Engineer: The target is a HIT domain-containing protein from Mycobacterium, possibly just one domain of it, and the binder is a nanobody.

Target: MSESCVLCRTRDGGVPLPKVYKDDLVFAIDVPPDMPFYLGPVHFLVIPNKHVPSALYLTDDDAALAGRLFAVAAKLAREKGIANTGFRLVTNAGPDANQTVFHFHLHCIGGRKLRDEC

Starting nanobody: QVQLQESGGGLVQAGGSLRLSCAASGNIISRYPTGWYRQAPGKERELVASIYIRGTTGYADSVKGRFTISRDNAKNTVYLQMNSLKPEDTAVYYCAAFDPRTGNLFDFLQGRVDYWGQGTQVTVSS

Modelled complex:
Amino acid sequence: MSESCVLCRTRDGGVPLPKVYKDDLVFAIDVPPDMPFYLGPVHFLVIPNKHVPSALYLTDDDAALAGRLFAVAAKLAREKGIANTGFRLVTNAGPDANQTVFHFHLHCIGGRKLRDEC
Amino acid sequence: QVQLQESGGGLVQAGGSLRLSCAASGNIISRYPTGWYRQAPGKERELVASIYIRGTTGYADSVKGRFTISRDNAKNTVYLQMNSLKPEDTAVYYCAAFDPRTGNLFDFLQGRVDYWGQGTQVTVSS
Repeated sequence: MSESCVLCRTRDGGVPLPKVYKDDLVFAIDVPPDMPFYLGPVHFLVIPNKHVPSALYLTDDDAALAGRLFAVAAKLAREKGIANTGFRLVTNAGPDANQTVFHFHLHCIGGRKLRDEC
Repeated sequence: QVQLQESGGGLVQAGGSLRLSCAASGNIISRYPTGWYRQAPGKERELVASIYIRGTTGYADSVKGRFTISRDNAKNTVYLQMNSLKPEDTAVYYCAAFDPRTGNLFDFLQGRVDYWGQGTQVTVSS
């Protein structure tokens, strides 16, 4: 299951997508501006090393992991210069949220005035 | 209507080098993310090198430091320079291009590409 997952393969270096951060619990990648879902000018994903299908599958045993996801998002937001101007964190779970990759990922979007949600 | 044609494959001894070329019909090399997949016998096709519209490149860990992807927009051609070749690099190598209007980055990384070449065989003898 995890071998077919594109984010697990990205974690393991099996696909040519550069990681901008890595530690024992999470990694992060920039979304290339080429992509139609790019919402930049700052848009990156923070992703657990563990294959968690979505936020629905996080449990109390994942508390340290959940905290690390948000802390790394904040760290990278500071490094990318969007801490003072603001940023939005988004994760999608299920078909009504348009989830297409079933490995939890936390979007961080900023660097411009963002539109209202939904 | 877009066609991709690979060339430059062949037989080489371990430690040797090859340069693959992928010529495109149509003006896509500067406008589409492109890359090189390979497929060894009995294995799934894997994306080993990519070059994005703005020139950023990416490599799978198995080839990083040994392979270099590049392009020539005037010739509408993408290249893969393969150095320090190993027997495990033996595979059919495919050029691929992804129209970013039809999907997302993960589609490309998972092998859902809009245009494939026919492939060129690379064989690395020990």

Where is the site?

Analyst: It is mostly loops, including target residues 13–17 and 32–37 and Val101, beside a helix carrying Val6. Numbering is sequential along each chain, not by an antibody scheme. All structures and binding changes here are computed, and none is confirmed by measurement.

Engineer: The first design changes the binder's CDR2: Tyr52 to Gly, Ile53 to Pro, Thr56 to Ser and Tyr59 to Glu. Ile53's backbone hydrogen-bonds to target Asp34, both tyrosines graze the target, and Thr56 has no steady contact. What happens?

Analyst: Predicted binding is stronger, making this the current lead. Pro53 loses that bond, but Ser56 and binder Arg54 gain bonds to Asp34, and framework Asp61 forms a salt bridge with target Lys19. The loop may fit Asp34 better, though no single substitution can be credited.

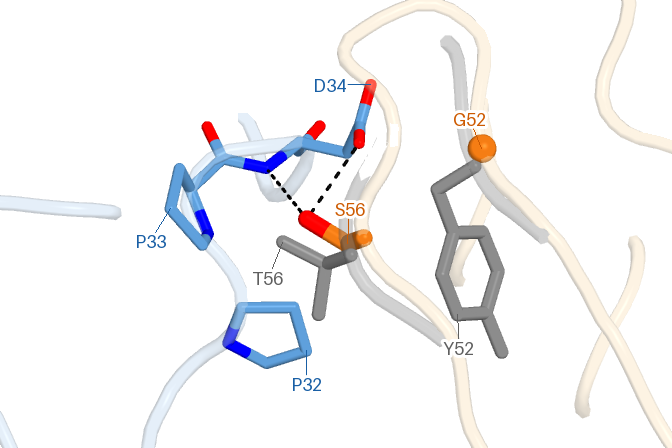
Thr56 to Ser and Tyr52 to Gly, overlaid near target Pro32, Pro33 and Asp34, with old side chains gray, new ones orange and the target blue. Dashes in these pictures mark polar contacts in a single prediction; some don't hold up in repeat predictions, and the text doesn't count them.

Engineer: What about Gly55 to Met, Gly58 to Ala and CDR3's Leu109 to Phe? Gly55's backbone bonds to target Asp34, Gly58 brushes Pro16, and Leu109 rests on Pro16 and Leu17.

Analyst: The design comes out far behind in the prediction, with no reliable pose. All three add bulk, so crowding is plausible.

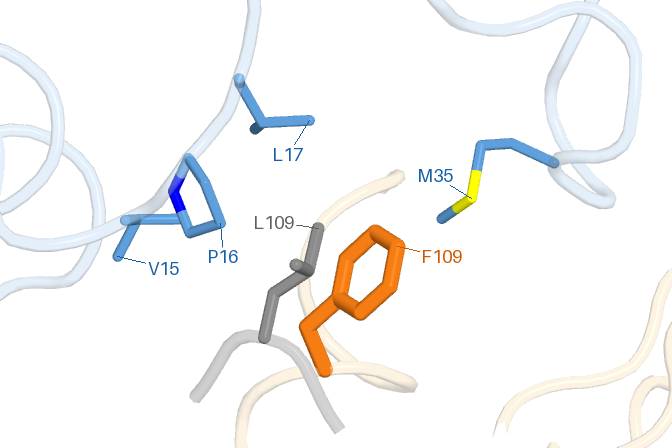
Leu109 to Phe near target Val15, Pro16, Leu17 and Met35.

Engineer: And Ser50 to Phe with Arg54 to Asn, in CDR2? Ser50 skims target Pro16, while Arg54 bonds to Pro33 and Asp34.

Analyst: Predicted binding is weaker. Phe50 lies against target Pro16, Pro32 and Met35, but Asn54 holds only Asp34. The shorter side chain probably cannot reach Pro33's backbone.

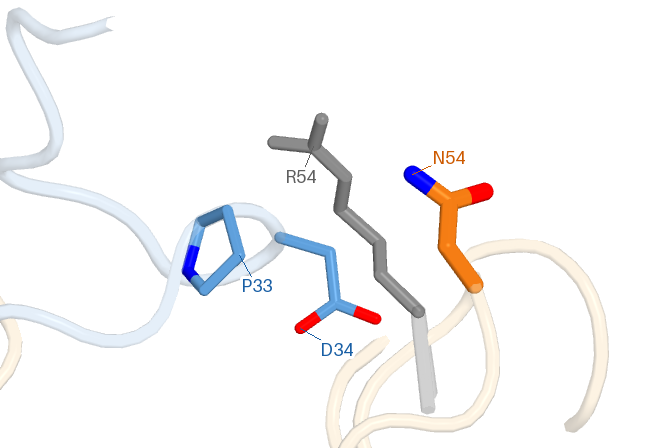
Arg54 to Asn near target Pro33 and Asp34.

Engineer: Suppose Gly52 to Phe, at slight contact with target Asp34, joins Arg54 to Thr, at that same Pro33 bond?

Analyst: The pair is computed to be very unfavorable, without a dependable pose. Lost reach or a crowded loop could be responsible.

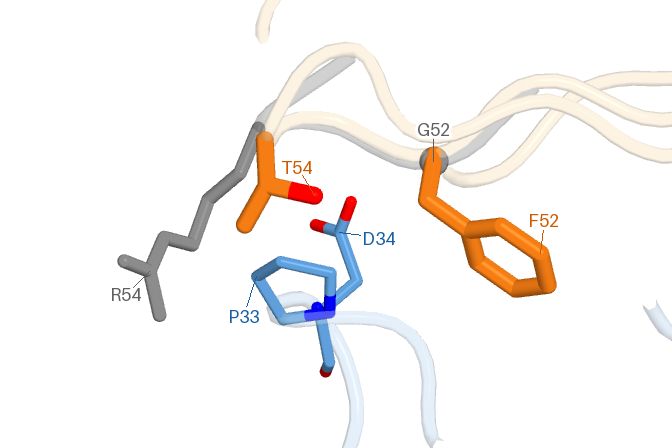
Arg54 to Thr and Gly52 to Phe on the lead's pose, near target Pro33 and Asp34.

Engineer: Take Gly52 to Tyr, with Leu105 to Lys and Leu109 to Met in CDR3. Gly52 grazes target Asp34, Leu105 meets Asp34 and Met35, and Leu109 covers Pro16 and Leu17.

Analyst: By the model, this is much less likely to bind, and its placement is uncertain. Lysine might pair with aspartate, but its charge may suit the methionine poorly.

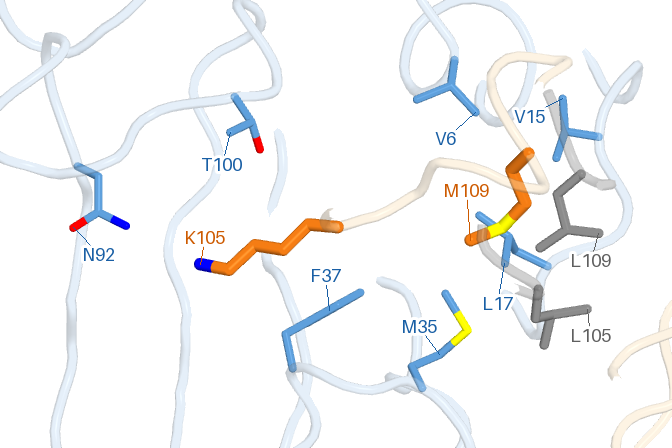
Leu109 to Met and Leu105 to Lys amid target residues including Leu17, Met35 and Phe37.

Engineer: How about Ser56 to Tyr and CDR3's Phe106 to Leu? Ser56 bonds to target Asp34, and Phe106 sits against Val6, Met35 and Val101.

Analyst: Predicted binding is far weaker, with no trustworthy pose. Tyrosine may be too large beside Asp34, and leucine too small for the hydrophobic patch.

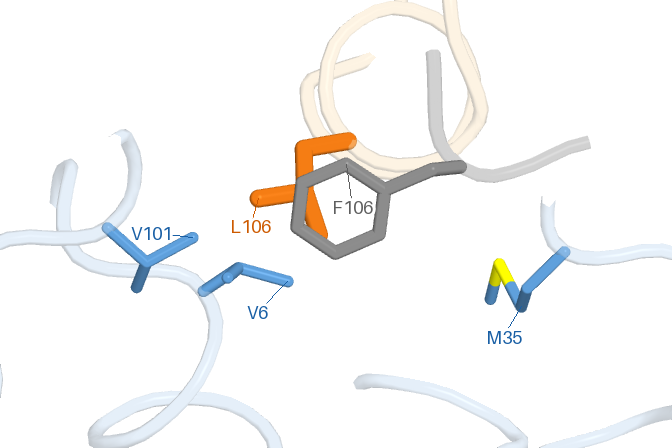
Phe106 to Leu on the lead's pose, near target Val6, Met35 and Val101.

Engineer: And Leu105 to His with Gln110 to Trp? Leu105 touches target Asp34 and Met35, and CDR3's Gln110 touches Val6.

Analyst: That falls well behind in the prediction, which settles on no clear pose. The rings may not fit there.

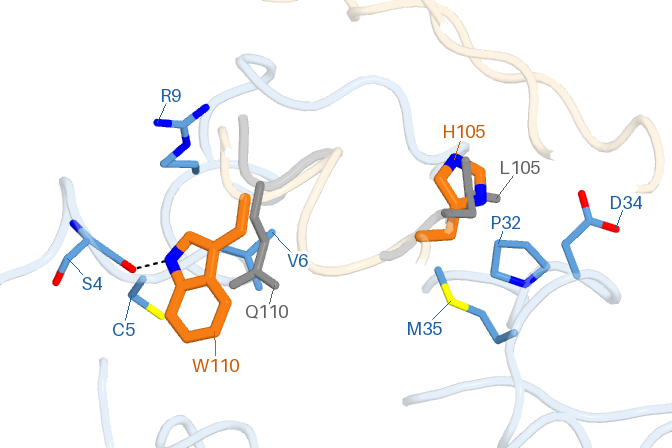
Gln110 to Trp and Leu105 to His near target Val6, Arg9, Asp34 and Met35.

Engineer: What of Phe98 to Ile and Leu105 to Ala, both in CDR3? Phe98 has no steady contact, while Leu105 leans on target Asp34 and Met35.

Analyst: Predicted binding is much stronger, and this becomes the current lead. Ala105 keeps only Asp34, but binder Phe106 gains target Pro36 and Leu109 gains Met35. A smaller residue may let its neighbors settle closer, although Ile98 could contribute indirectly.

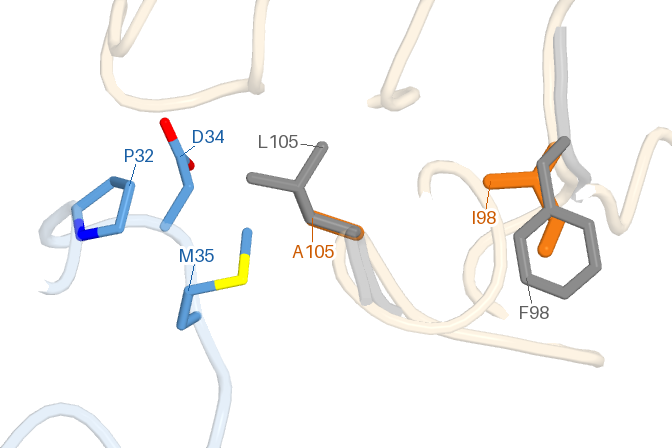
Leu105 to Ala and Phe98 to Ile, with target Pro32, Asp34 and Met35.

Engineer: Consider Gly52 to Tyr, Pro53 to Ile, Glu59 to Tyr and Phe106 to Leu. The first two brush target Asp34, Glu59 brushes Pro16, and Phe106 spans Val6, Met35, Pro36, Phe37 and Val101.

Analyst: The design is computed to be strongly unfavorable. Leu106 only skims that patch. Ile53 regains its bond to Asp34, but binder Gly55 and Ser56 lose their backbone bonds to it, so both loops appear to fit less well.

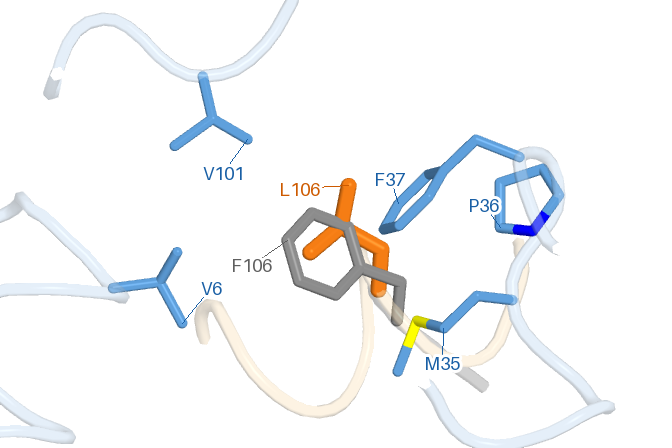
Phe106 to Leu near target Val6, Met35, Pro36, Phe37 and Val101.

Engineer: What about Arg54 to Gly, Ser56 to Ala and Gly58 to Leu? The first two grip target Asp34, Arg54 also touches Pro33, and Gly58 grazes Pro16.

Analyst: It lands far behind in the prediction. Leu58 reaches target Pro16, Pro18 and Pro32, but positions 54 and 56 keep only backbone bonds to Asp34, and Gly55's bond goes. Added hydrophobic contact apparently cannot replace that network.

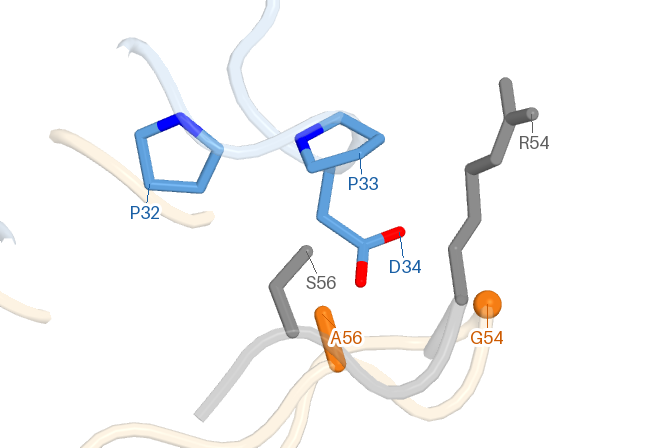
Ser56 to Ala and Arg54 to Gly near target Pro32, Pro33 and Asp34.

Engineer: And Glu59 to Lys, at the light contact with target Pro16, plus Phe106 to Leu on the hydrophobic patch?

Analyst: Predicted binding is much weaker. The pose shifts, Leu106 retains only target Met35, and binder Asp61 loses target Gly13 and Lys19. The missing ring may unseat the nanobody, or Lys59 may repel Lys19.

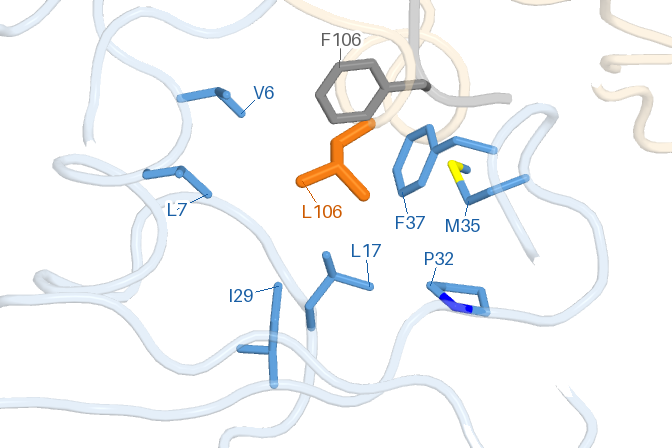
Phe106 to Leu amid target residues including Val6, Leu17, Met35 and Phe37.

Engineer: Try Arg54 to Lys, Glu59 to Met and CDR3's Asn104 to Phe. Arg54 holds target Pro33 and Asp34, Glu59 skims Pro16, and Asn104 touches Pro36.

Analyst: The model finds it far less likely to bind and cannot place it reliably. Lysine keeps arginine's charge but not its hydrogen-bonding geometry, which is one possible cause.

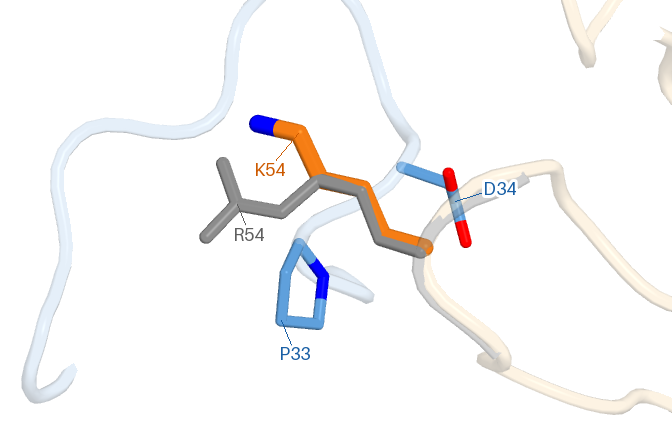
Arg54 to Lys on the lead's pose, near target Pro33 and Asp34.

Engineer: What about Ile28 to Ser and Arg31 to Lys in CDR1, with Glu59 to Tyr? Only Glu59 touches the target, lightly at Pro16.

Analyst: This comes out ahead in the prediction and becomes the current lead. Tyr59, the starting residue, also just grazes Pro16, and the other two stay out of steady contact. The contacts don't explain the gain.

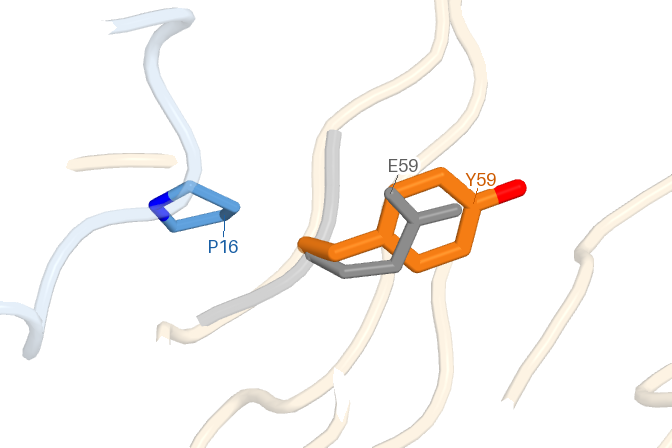
Glu59 to Tyr near target Pro16.

Engineer: And Pro53 to Ala, Gly55 to Asp, Ser56 to Leu and CDR3's Thr102 to Asn? Pro53 brushes target Asp34, Gly55 and Ser56 bond to it, and Thr102 has no steady contact.

Analyst: The set is computed to be highly unfavorable, leaving the pose unresolved. Asp55 could repel Asp34, and Leu56 has no hydroxyl to offer it.

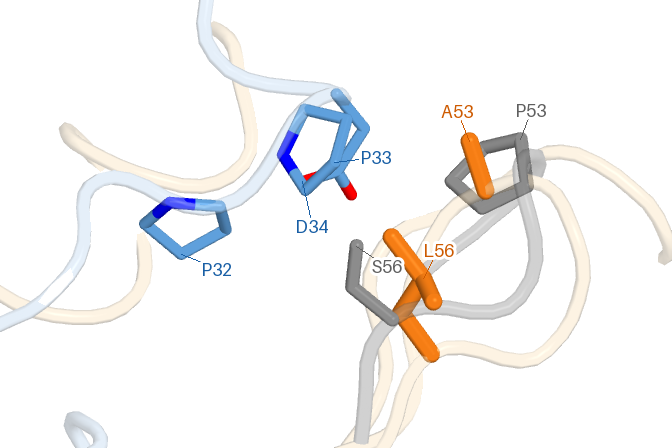
Ser56 to Leu and Pro53 to Ala near target Pro32, Pro33 and Asp34.

Engineer: How do Pro53 to Gly and Phe106 to Gly fare? Pro53 grazes target Asp34, and Phe106 covers the hydrophobic patch.

Analyst: Predicted binding is far weaker, with no convincing pose. Glycines would presumably loosen both loops and leave the patch bare.

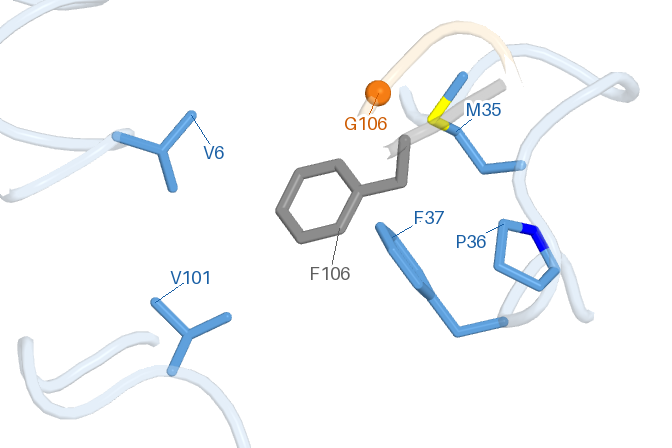
Phe106 to Gly on the lead's pose, near target Val6, Met35, Pro36, Phe37 and Val101.

Engineer: Take the binder's own Pro33 to Val, in CDR1, with Gly52 to Tyr and Phe106 to Leu. That proline has no steady contact, Gly52 skims target Asp34, and Phe106 covers the patch.

Analyst: The prediction puts it far behind, without a firm pose. Restoring bulk at 52 and reducing it at 106 may again disturb both loops.

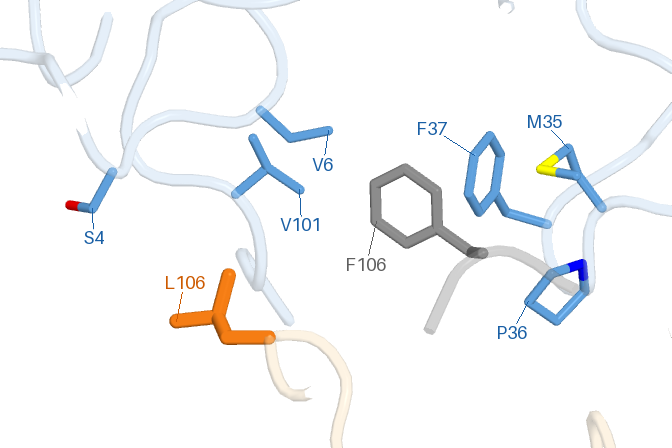
Phe106 to Leu on the lead's pose, near target residues including Val6, Met35 and Phe37.

Engineer: What about Ser50 to Arg, Ser56 to Asn, Tyr59 to Gln and Phe106 to Arg? Ser50 and Tyr59 brush target Pro16, Ser56 bonds to Asp34, and Phe106 lies on the patch.

Analyst: Binding is much less likely, by the model, and the pose moves. Arg50 forms a salt bridge with target Asp34, but binder positions 54–56 lose their bonds to it. Arg106 bonds to target Thr100 yet leaves Val6, Met35 and Val101, which probably suit its charge poorly.

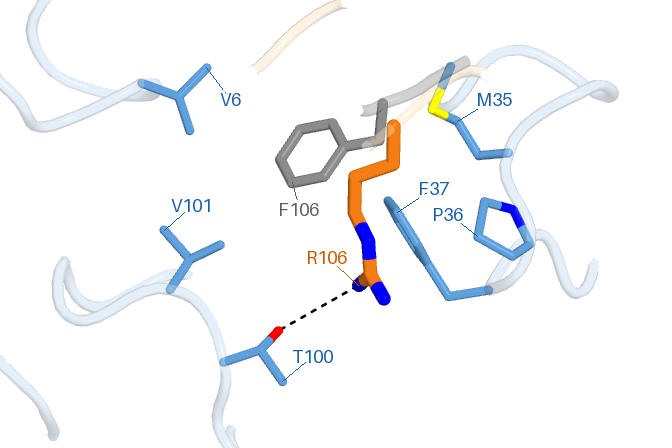
Phe106 to Arg near target Val6, Met35, Pro36, Phe37, Thr100 and Val101.

Engineer: And Gly52 to Asn with Leu109 to Glu? Gly52 grazes target Asp34, and Leu109 rests on Pro16, Leu17 and Met35.

Analyst: Predicted binding is far weaker, and no reliable pose emerges. Burying a carboxylate against those nonpolar residues is probably costly.

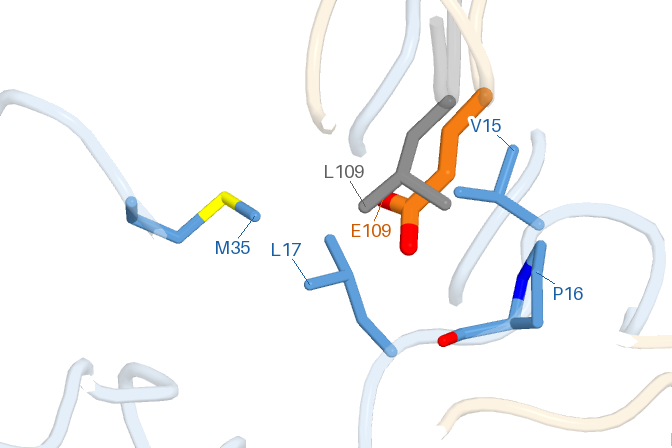
Leu109 to Glu on the lead's pose, near target Val15, Pro16, Leu17 and Met35.

Engineer: Which design is best overall?

Analyst: The current lead, which has a confident modelled interface and is predicted to bind far more strongly than the start. It carries forward Ser28, Lys31, Gly52, Pro53, Ser56, Ile98 and Ala105, with Tyr59 restored.

Final nanobody: QVQLQESGGGLVQAGGSLRLSCAASGNSISKYPTGWYRQAPGKERELVASIGPRGSTGYADSVKGRFTISRDNAKNTVYLQMNSLKPEDTAVYYCAAIDPRTGNAFDFLQGRVDYWGQGTQVTVSS

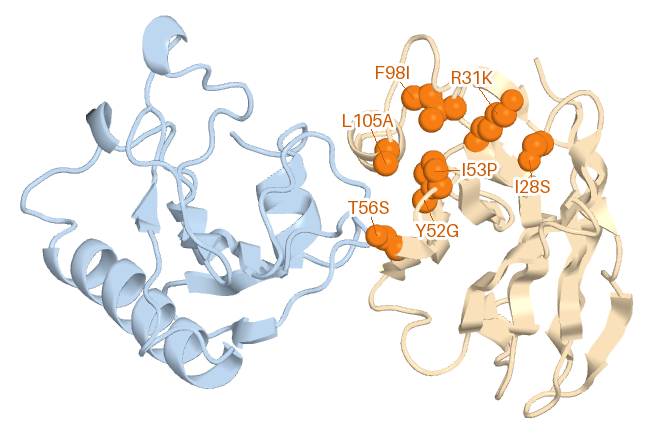
The final complex, with the target pale blue, the binder pale orange and side chains that differ from the start as orange spheres.

Engineer: So what does this target want from a binder?

Analyst: The predictions favor a compact CDR2, with Gly52 and Pro53, in which Arg54, Gly55 and Ser56 hydrogen-bond to target Asp34 and the arginine also reaches Pro33. In CDR3 they favor small Ala105, aromatic Phe106 on target Val6, Met35, Pro36, Phe37 and Val101, and aliphatic Leu109 on Pro16, Leu17 and Met35. Framework Asp61 supplies an acid for target Lys19.

They disfavor bulk at binder positions 52, 55, 56 and 58, losing Arg54 or the ring at 106, and charge against the hydrophobic surfaces. Since substitutions always come in groups, each single-position preference remains an inference.